# Fitting a minibinder to a peroxiredoxin

How can a binder cover exposed hydrophobic side chains while satisfying the charges around them? This site on a Gemmatimonadota peroxiredoxin poses that problem, with aromatic and aliphatic patches lying among acidic and basic residues.

Target sequence: MPLQPGAHAPDVTLVSHTKQPVSLSDYRGKQPVVVLFFPLAFSSTCTEELCAVRDDIGSYEELEAEVFAVSVDSPYVLKRYREDTGAPYTFLSDFHREAAEAFEVLRTDPLGPGLRNTSDRSAFVIDRDGRIAYSWHSPNPSLIPPFDEIKDALRRL

Starting binder, 86 residues: GGSEISERADLEKFVERFEYLQDEGMEKLEKKGLEKLYDEFFEEFDKAFDEFWDLLKKDKKLNEKEIQKEIEELFKDMLDYIEENS

Here is the predicted structure of the unmutated complex.
Amino acid sequence: MPLQPGAHAPDVTLVSHTKQPVSLSDYRGKQPVVVLFFPLAFSSTCTEELCAVRDDIGSYEELEAEVFAVSVDSPYVLKRYREDTGAPYTFLSDFHREAAEAFEVLRTDPLGPGLRNTSDRSAFVIDRDGRIAYSWHSPNPSLIPPFDEIKDALRRL
Amino acid sequence: GGSEISERADLEKFVERFEYLQDEGMEKLEKKGLEKLYDEFFEEFDKAFDEFWDLLKKDKKLNEKEIQKEIEELFKDMLDYIEENS
């Protein structure tokens, strides 16, 4: 079961698309964080989700939110995927499934033959105190998060 | 023959197979107690991905079958590397 609002967000350190370590706790006391888990780079549904956030990045910037897109893809794959989407926000590699396990969004079965377990598509808003203010999770890989709910959660912080 | 790699579905299949083989290689390192080679294995595999990606963008006529063959050859080279360093 994914982590629920009110829980403390796990402190994970992941490697970014620029090969730099990023810790979610670095944002505590500074700004809220949106964490978007997606199953796999280059899928059409993941690309639709991430491009929608790209196209509306100004709204997240006005709400002072830092946006992270997180998947089990390696940092090199995520570098190329970020270039492909044109997304201006940071992609983080959860290659070892550490974040997916900590947020309790790791799939229990692969998406298909020859695939390894990925995260389910999920969205979290983490407030300035490091608590989860909003969570959304779907085991159905065809569903994308309700962006208006994410932004509403940010407005209520 | 075949279609260009420019289709989204073909890119998805390429990445899925590439990362599957990367994971298999990492598991083989773990089973052999060769975790010290994780960073080297990871970096070499990702460098090969970057080179392959650049070739795909230049050559619009590569198809899924050719992509699969290139990925399997990379995996074989990585297994040979593991055997040489075990």

All structures and outcomes here are computed predictions, unverified by experiment. Each step mutates the template, meaning the best design so far.

## Y38E and D46E

Binder Y38 has no steady contact, while D46 hydrogen-bonds to target S74 and rests on Y76. What happens when both become glutamate?

The variant is far superior by the score and becomes the template. E46 keeps target Y76 and forms a salt bridge with K19, while E38 grazes H96. Longer reach at position 46 may explain the gain, though neither mutation is tested alone.

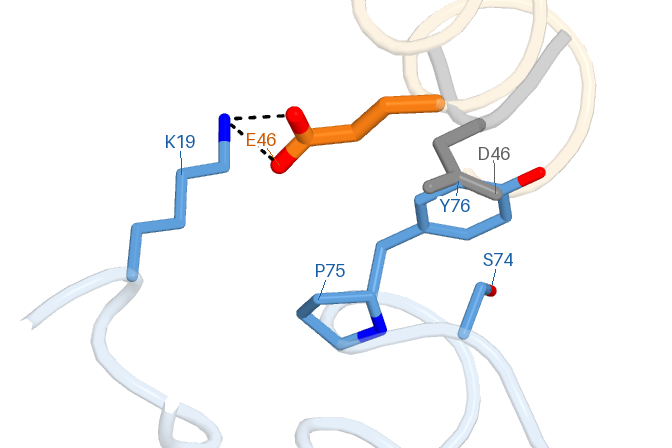
D46E beside target K19, S74 and Y76, with the old side chain gray, the new one orange and target residues blue. Throughout, dashed lines are the polar contacts of just the one model drawn; the discussion ignores those that don't recur across predictions.

## Y20M and F49E

Binder Y20 lies against target G114, and F49 against Y76, V77 and R80. Can methionine and glutamate replace these rings?

The pair underperforms badly in silico and is dropped. No reliable pose emerges. Losing a ring from the hydrophobic surface of target Y76 and V77 is a plausible cause.

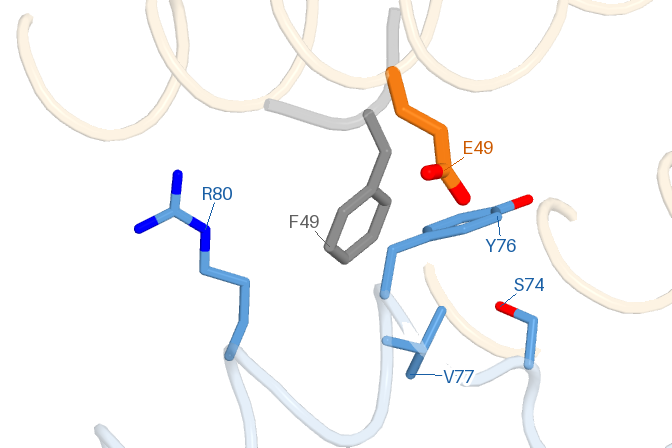
F49E overlaid on the earlier pose, near target Y76, V77 and R80.

## Y20I and Q22E

Binder Y20 touches target G114, while Q22 hydrogen-bonds to Y76 and contacts F95. How do a branched side chain and an acid fare?

They outperform the template in silico and are kept. I20 covers target G114 and L115, and E22 hydrogen-bonds to both S74 and Y76. Aliphatic packing and a carboxylate accepting from hydroxyls could each help.

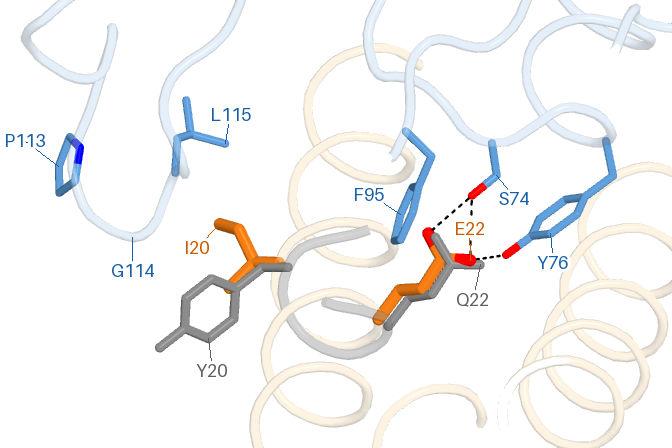
Q22E and Y20I with target S74, Y76, G114 and L115.

## E12L and E22Y

Binder E12 rests on target F42 and S43, and E22 bonds to S74 and Y76. What if both acids become more hydrophobic?

By the score, the result is far inferior, so the template stays. The pose is uncertain, but tyrosine at 22 probably cannot reproduce the carboxylate's hydrogen bonds.

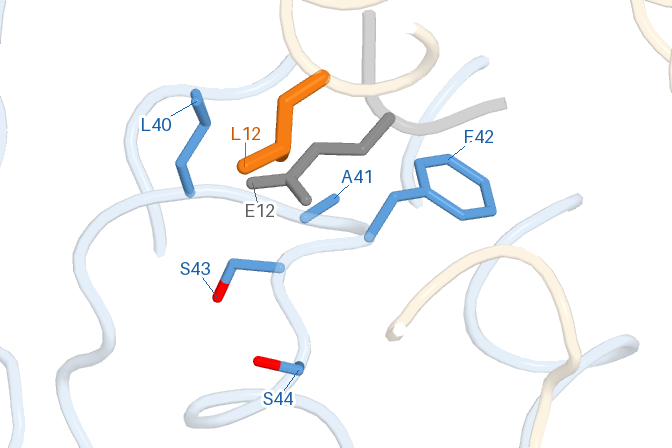
E12L near target F42 and S43.

## R8K and F49Y

Binder R8 pairs with target D84, and F49 sits on Y76, V77 and R80. What do two conservative mutations do?

This variant underperforms heavily in silico and is discarded. The model cannot place it confidently. As with glutamate earlier, polarity at 49 may be costly, although lysine could also disturb the salt bridge.

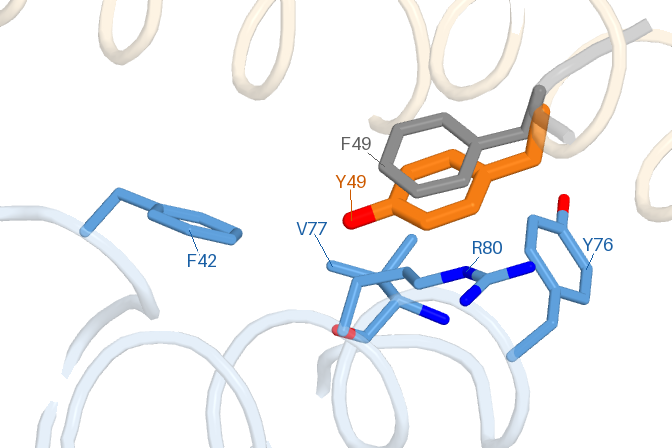
F49Y superimposed on the earlier pose, with target Y76, V77 and R80.

## E38I and F45M

In the template, E38 hydrogen-bonds to target H96 and F45 brushes Y76. How do aliphatic replacements compare?

They are much inferior by the score and are not kept. No dependable pose results, and such light contacts hardly explain the loss. F45 may also support the binder's fold.

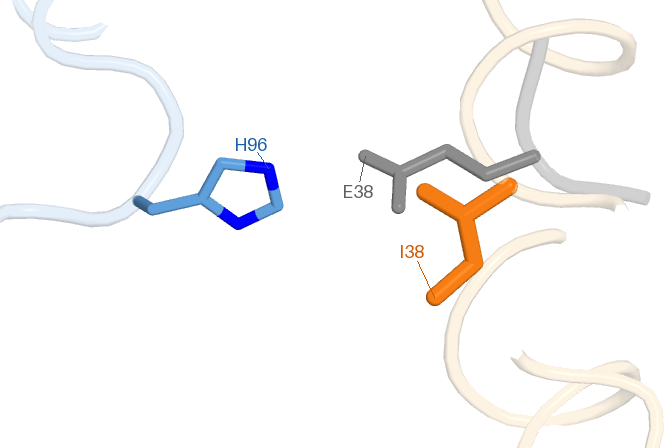
E38I laid onto the earlier pose beside target H96.

## L11M and E19H

Binder L11 contacts target F42, while E19 sits against the similarly charged D73. What do methionine and histidine change?

The variant is superior by the score and becomes the template. M11 retains target F42, while H19 packs against L40 and V72 and hydrogen-bonds to R97. Relief of charge repulsion is a likely contributor. Elsewhere, binder S6 gains target F42 and Y81, and binder R8 loses its salt bridge.

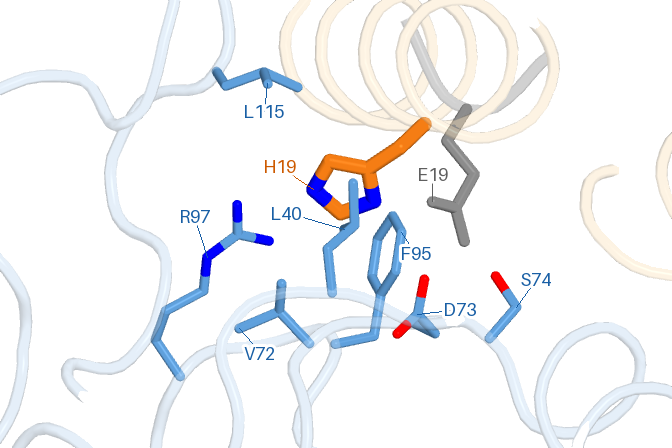
E19H among target L40, V72, D73 and R97.

## M26I and W53Y

Binder M26 touches target F95 and H96, and W53 spans target F42, R80 and D84. How do more compact side chains fare?

Together they underperform in silico, leaving the template unchanged. I26 loses target H96 and Y53 loses D84, while binder I5 and S6 lose their contacts. Reduced coverage might outweigh the new salt bridges from binder R8 and D54, but neither mutation can be singled out.

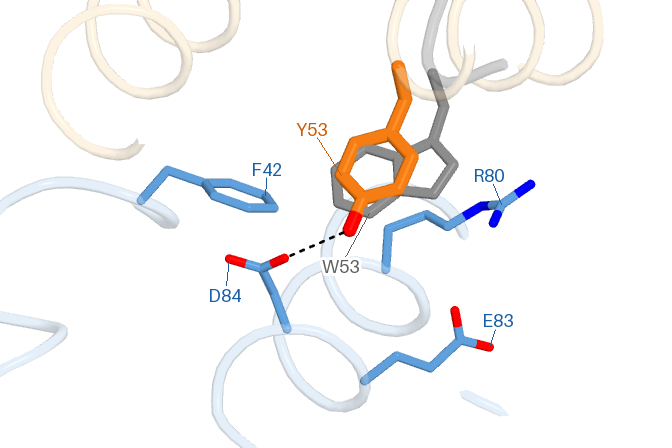
W53Y beside target F42, R80 and D84.

## K60E and D77K

Neither binder K60, in a loop, nor D77, in helix 3, steadily touches the target. Does reversing their charges matter?

The variant is about level by the score and is not adopted. Neither new residue makes steady contact, which probably explains the tie.

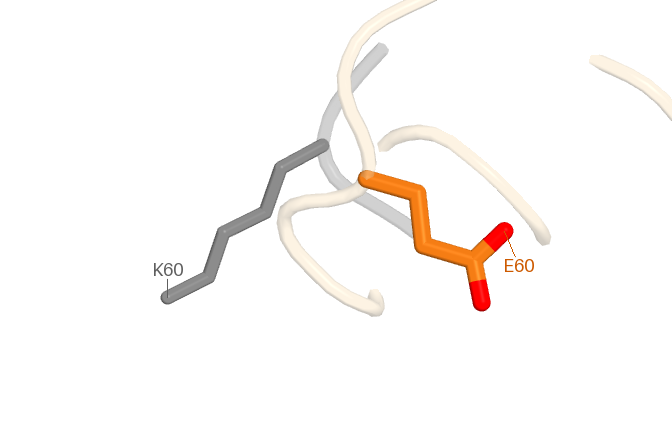
K60E, with no target residue near enough to draw.

## G25V and M26I

Binder G25 has no steady partner, and M26 contacts target F95 and H96. What happens when isoleucine arrives with a neighboring valine?

This combination outperforms the template in silico and replaces it. I26 keeps target F95, which binder H19 now also reaches. V25 makes no steady contact but may stiffen helix 1, since glycine favors flexibility. Having appeared in both a loss and a gain, M26I earns no separate credit.

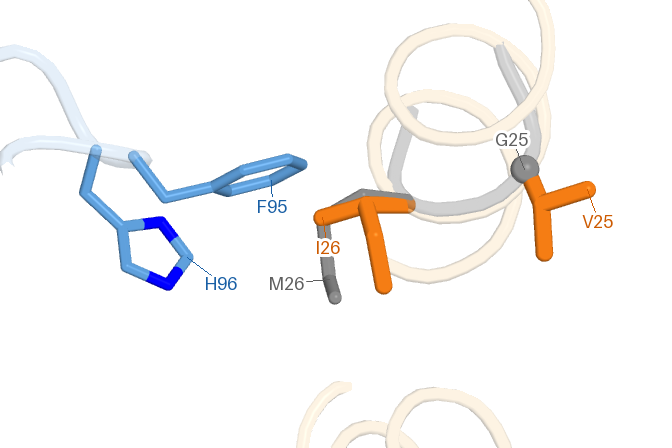
M26I and G25V near target F95 and H96.

## H19Y and D50Q

Binder H19 touches target L40, V72, F95 and R97, and D50 forms a salt bridge with R80. What follows from a larger ring and a neutral amide?

The design is inferior by the score and is set aside. Y19 adds contacts along target L115 to T118 but leaves F95, and Q50 rests on Y76 without the salt bridge. Binder E22 also loses its bond to target S74. These losses may outweigh the broader contact.

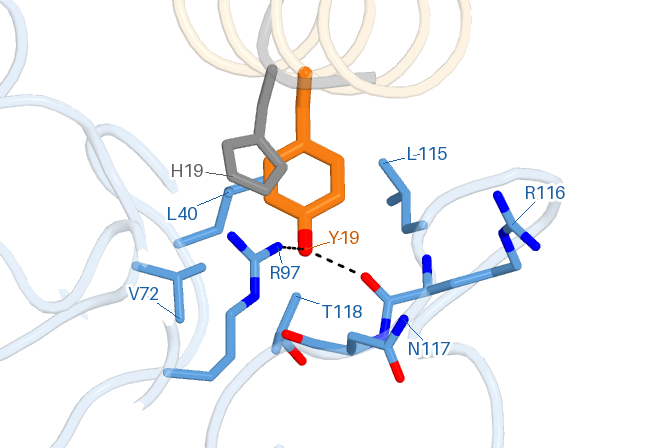
H19Y with target L40, V72, R97 and L115 to T118.

## D23E and F42E

Binder D23 pairs with target R97, and the binder's F42 lies on target F95. How does glutamate serve at each?

In silico the pair underperforms, and the template stands. E23 preserves the salt bridge, but E42 only skims target S74, Y76 and F95, and binder H19 loses several partners. Lost aromatic packing seems the likelier cause.

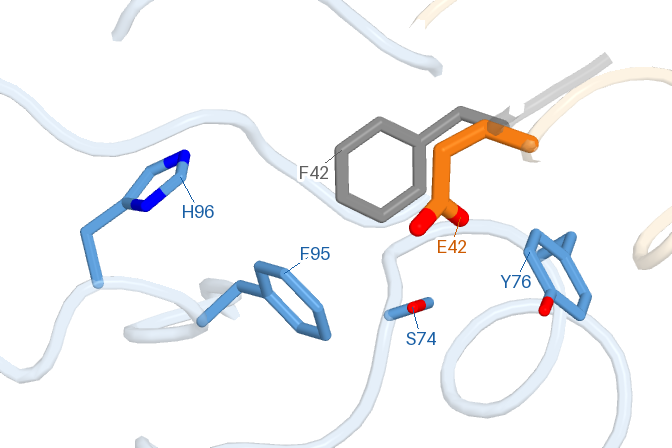
Binder F42E near target S74, Y76 and F95.

## W53Y and L55I

Binder W53 covers target F42, R80 and D84, while L55 has no steady contact. What does tyrosine do in this company?

The variant roughly ties in silico, so the template remains. Y53 keeps target F42 and R80, and I55 stays out of contact. A new salt bridge from binder D54 to target R80 may offset hydrogen bonds lost by binder G1 and S3.

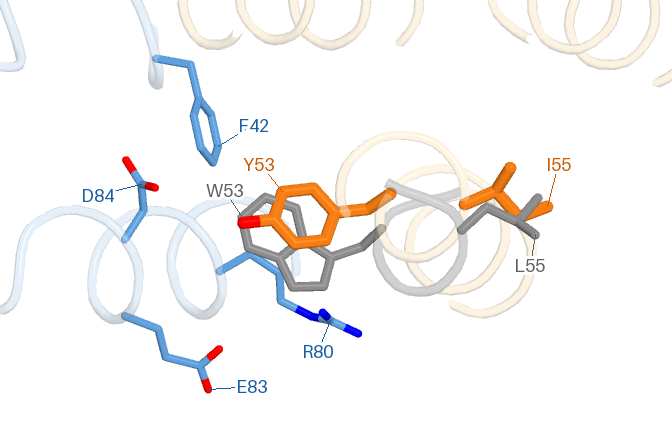
W53Y and L55I, with target F42, R80 and D84.

## E4W and L56I

Binder E4 and L56 both lack steady target contacts. What do tryptophan and isoleucine bring?

The score barely moves, and neither is retained. Both remain off the interface, so tryptophan's large surface apparently goes unused.

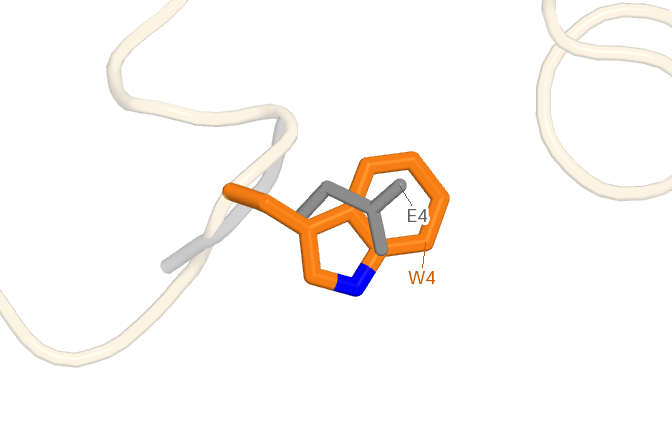
E4W, with no target residue within drawing range.

## V15G and D50L

Binder V15 nestles against target L40 and F42, and D50 pairs with R80. What if one loses its side chain and the other its charge?

The variant proves far inferior by the score and is dropped. Its placement is unreliable. Glycine probably leaves a gap and loosens the helix, while leucine cannot form the salt bridge.

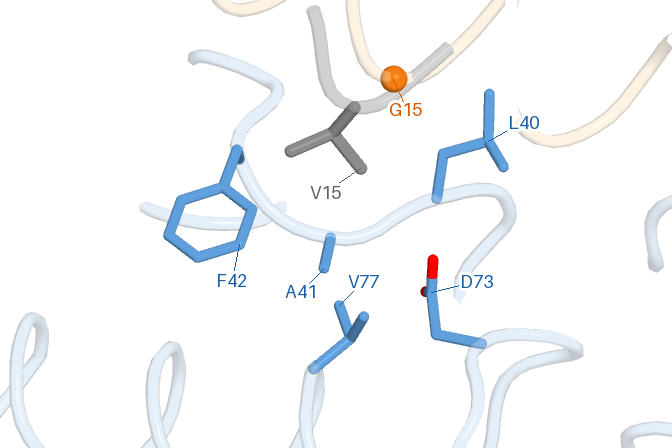
V15G beside target L40 and F42.

## E22D and F42L

Binder E22 bonds to target S74 and Y76, and both it and binder F42 touch target F95. How do smaller relatives perform?

They underperform sharply in silico and are not carried forward. No convincing pose appears. Aspartate may fall short of the hydroxyls, and leucine may cover target F95 less well than a ring.

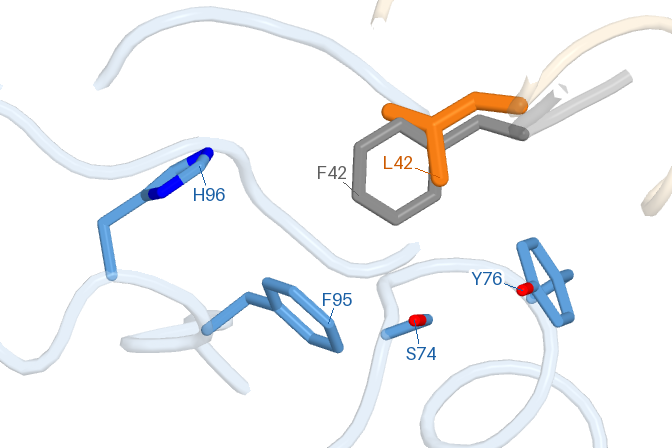
Binder F42L overlaid on the earlier pose, near target Y76 and F95.

## E4W and W53Y

Binder E4 has no steady partner, while W53 contacts target F42, R80 and D84. What does combining these mutations do?

Performance in silico is essentially unchanged, and the template is kept. W4 finds no partner, and Y53 retains target F42 and R80. Salt bridges from binder D54 and K57 may compensate for bonds lost at G1 and S3.

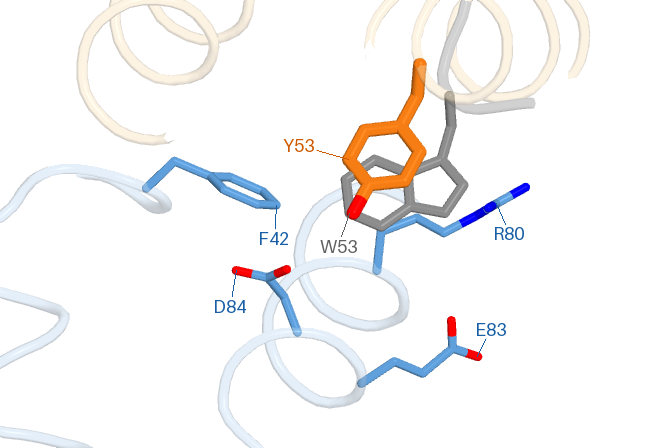
W53Y with target F42, R80 and D84.

## What this target wants

The best design is the template established by G25V and M26I, which also carries L11M, E19H, Y20I, Q22E, Y38E and D46E. It is far superior to the start by the score, with a confidently predicted interface.

Final binder: GGSEISERADMEKFVERFHILEDEVIEKLEKKGLEKLEDEFFEEFEKAFDEFWDLLKKDKKLNEKEIQKEIEELFKDMLDYIEENS

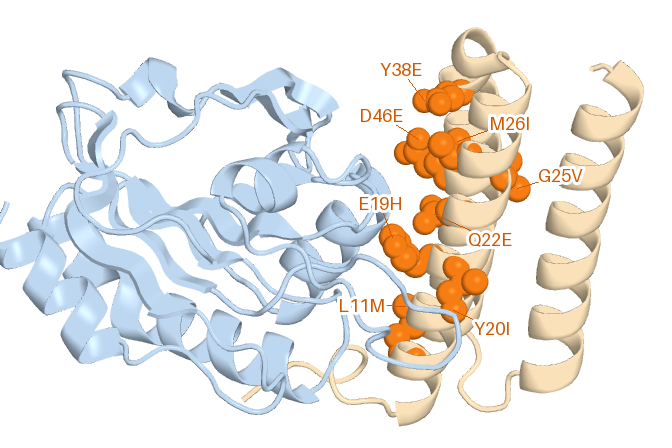
The final complex, with the target pale blue, the binder pale orange and side chains differing from the start as orange spheres.

Because mutations come in pairs, preferences at single positions are inferences. The predictions favor hydrophobic cover: binder M11 and V15 on target F42, I20 on G114 and L115, I26 and the binder's F42 on F95, and F45 and F49 on Y76. Binder position 53 accommodates tryptophan or, in some settings, tyrosine.

Around that core, they favor binder histidine at 19, glutamate at 22 for target S74 and Y76, and acids at binder 23, 46 and 50 facing target R97, K19 and R80, respectively.

They argue against an acid beside target D73, polar replacements for binder F42 or F49, shrinking binder V15 or E22, and neutralizing binder D50. Mutations away from the interface mostly change little, although replacing a helical glycine may help.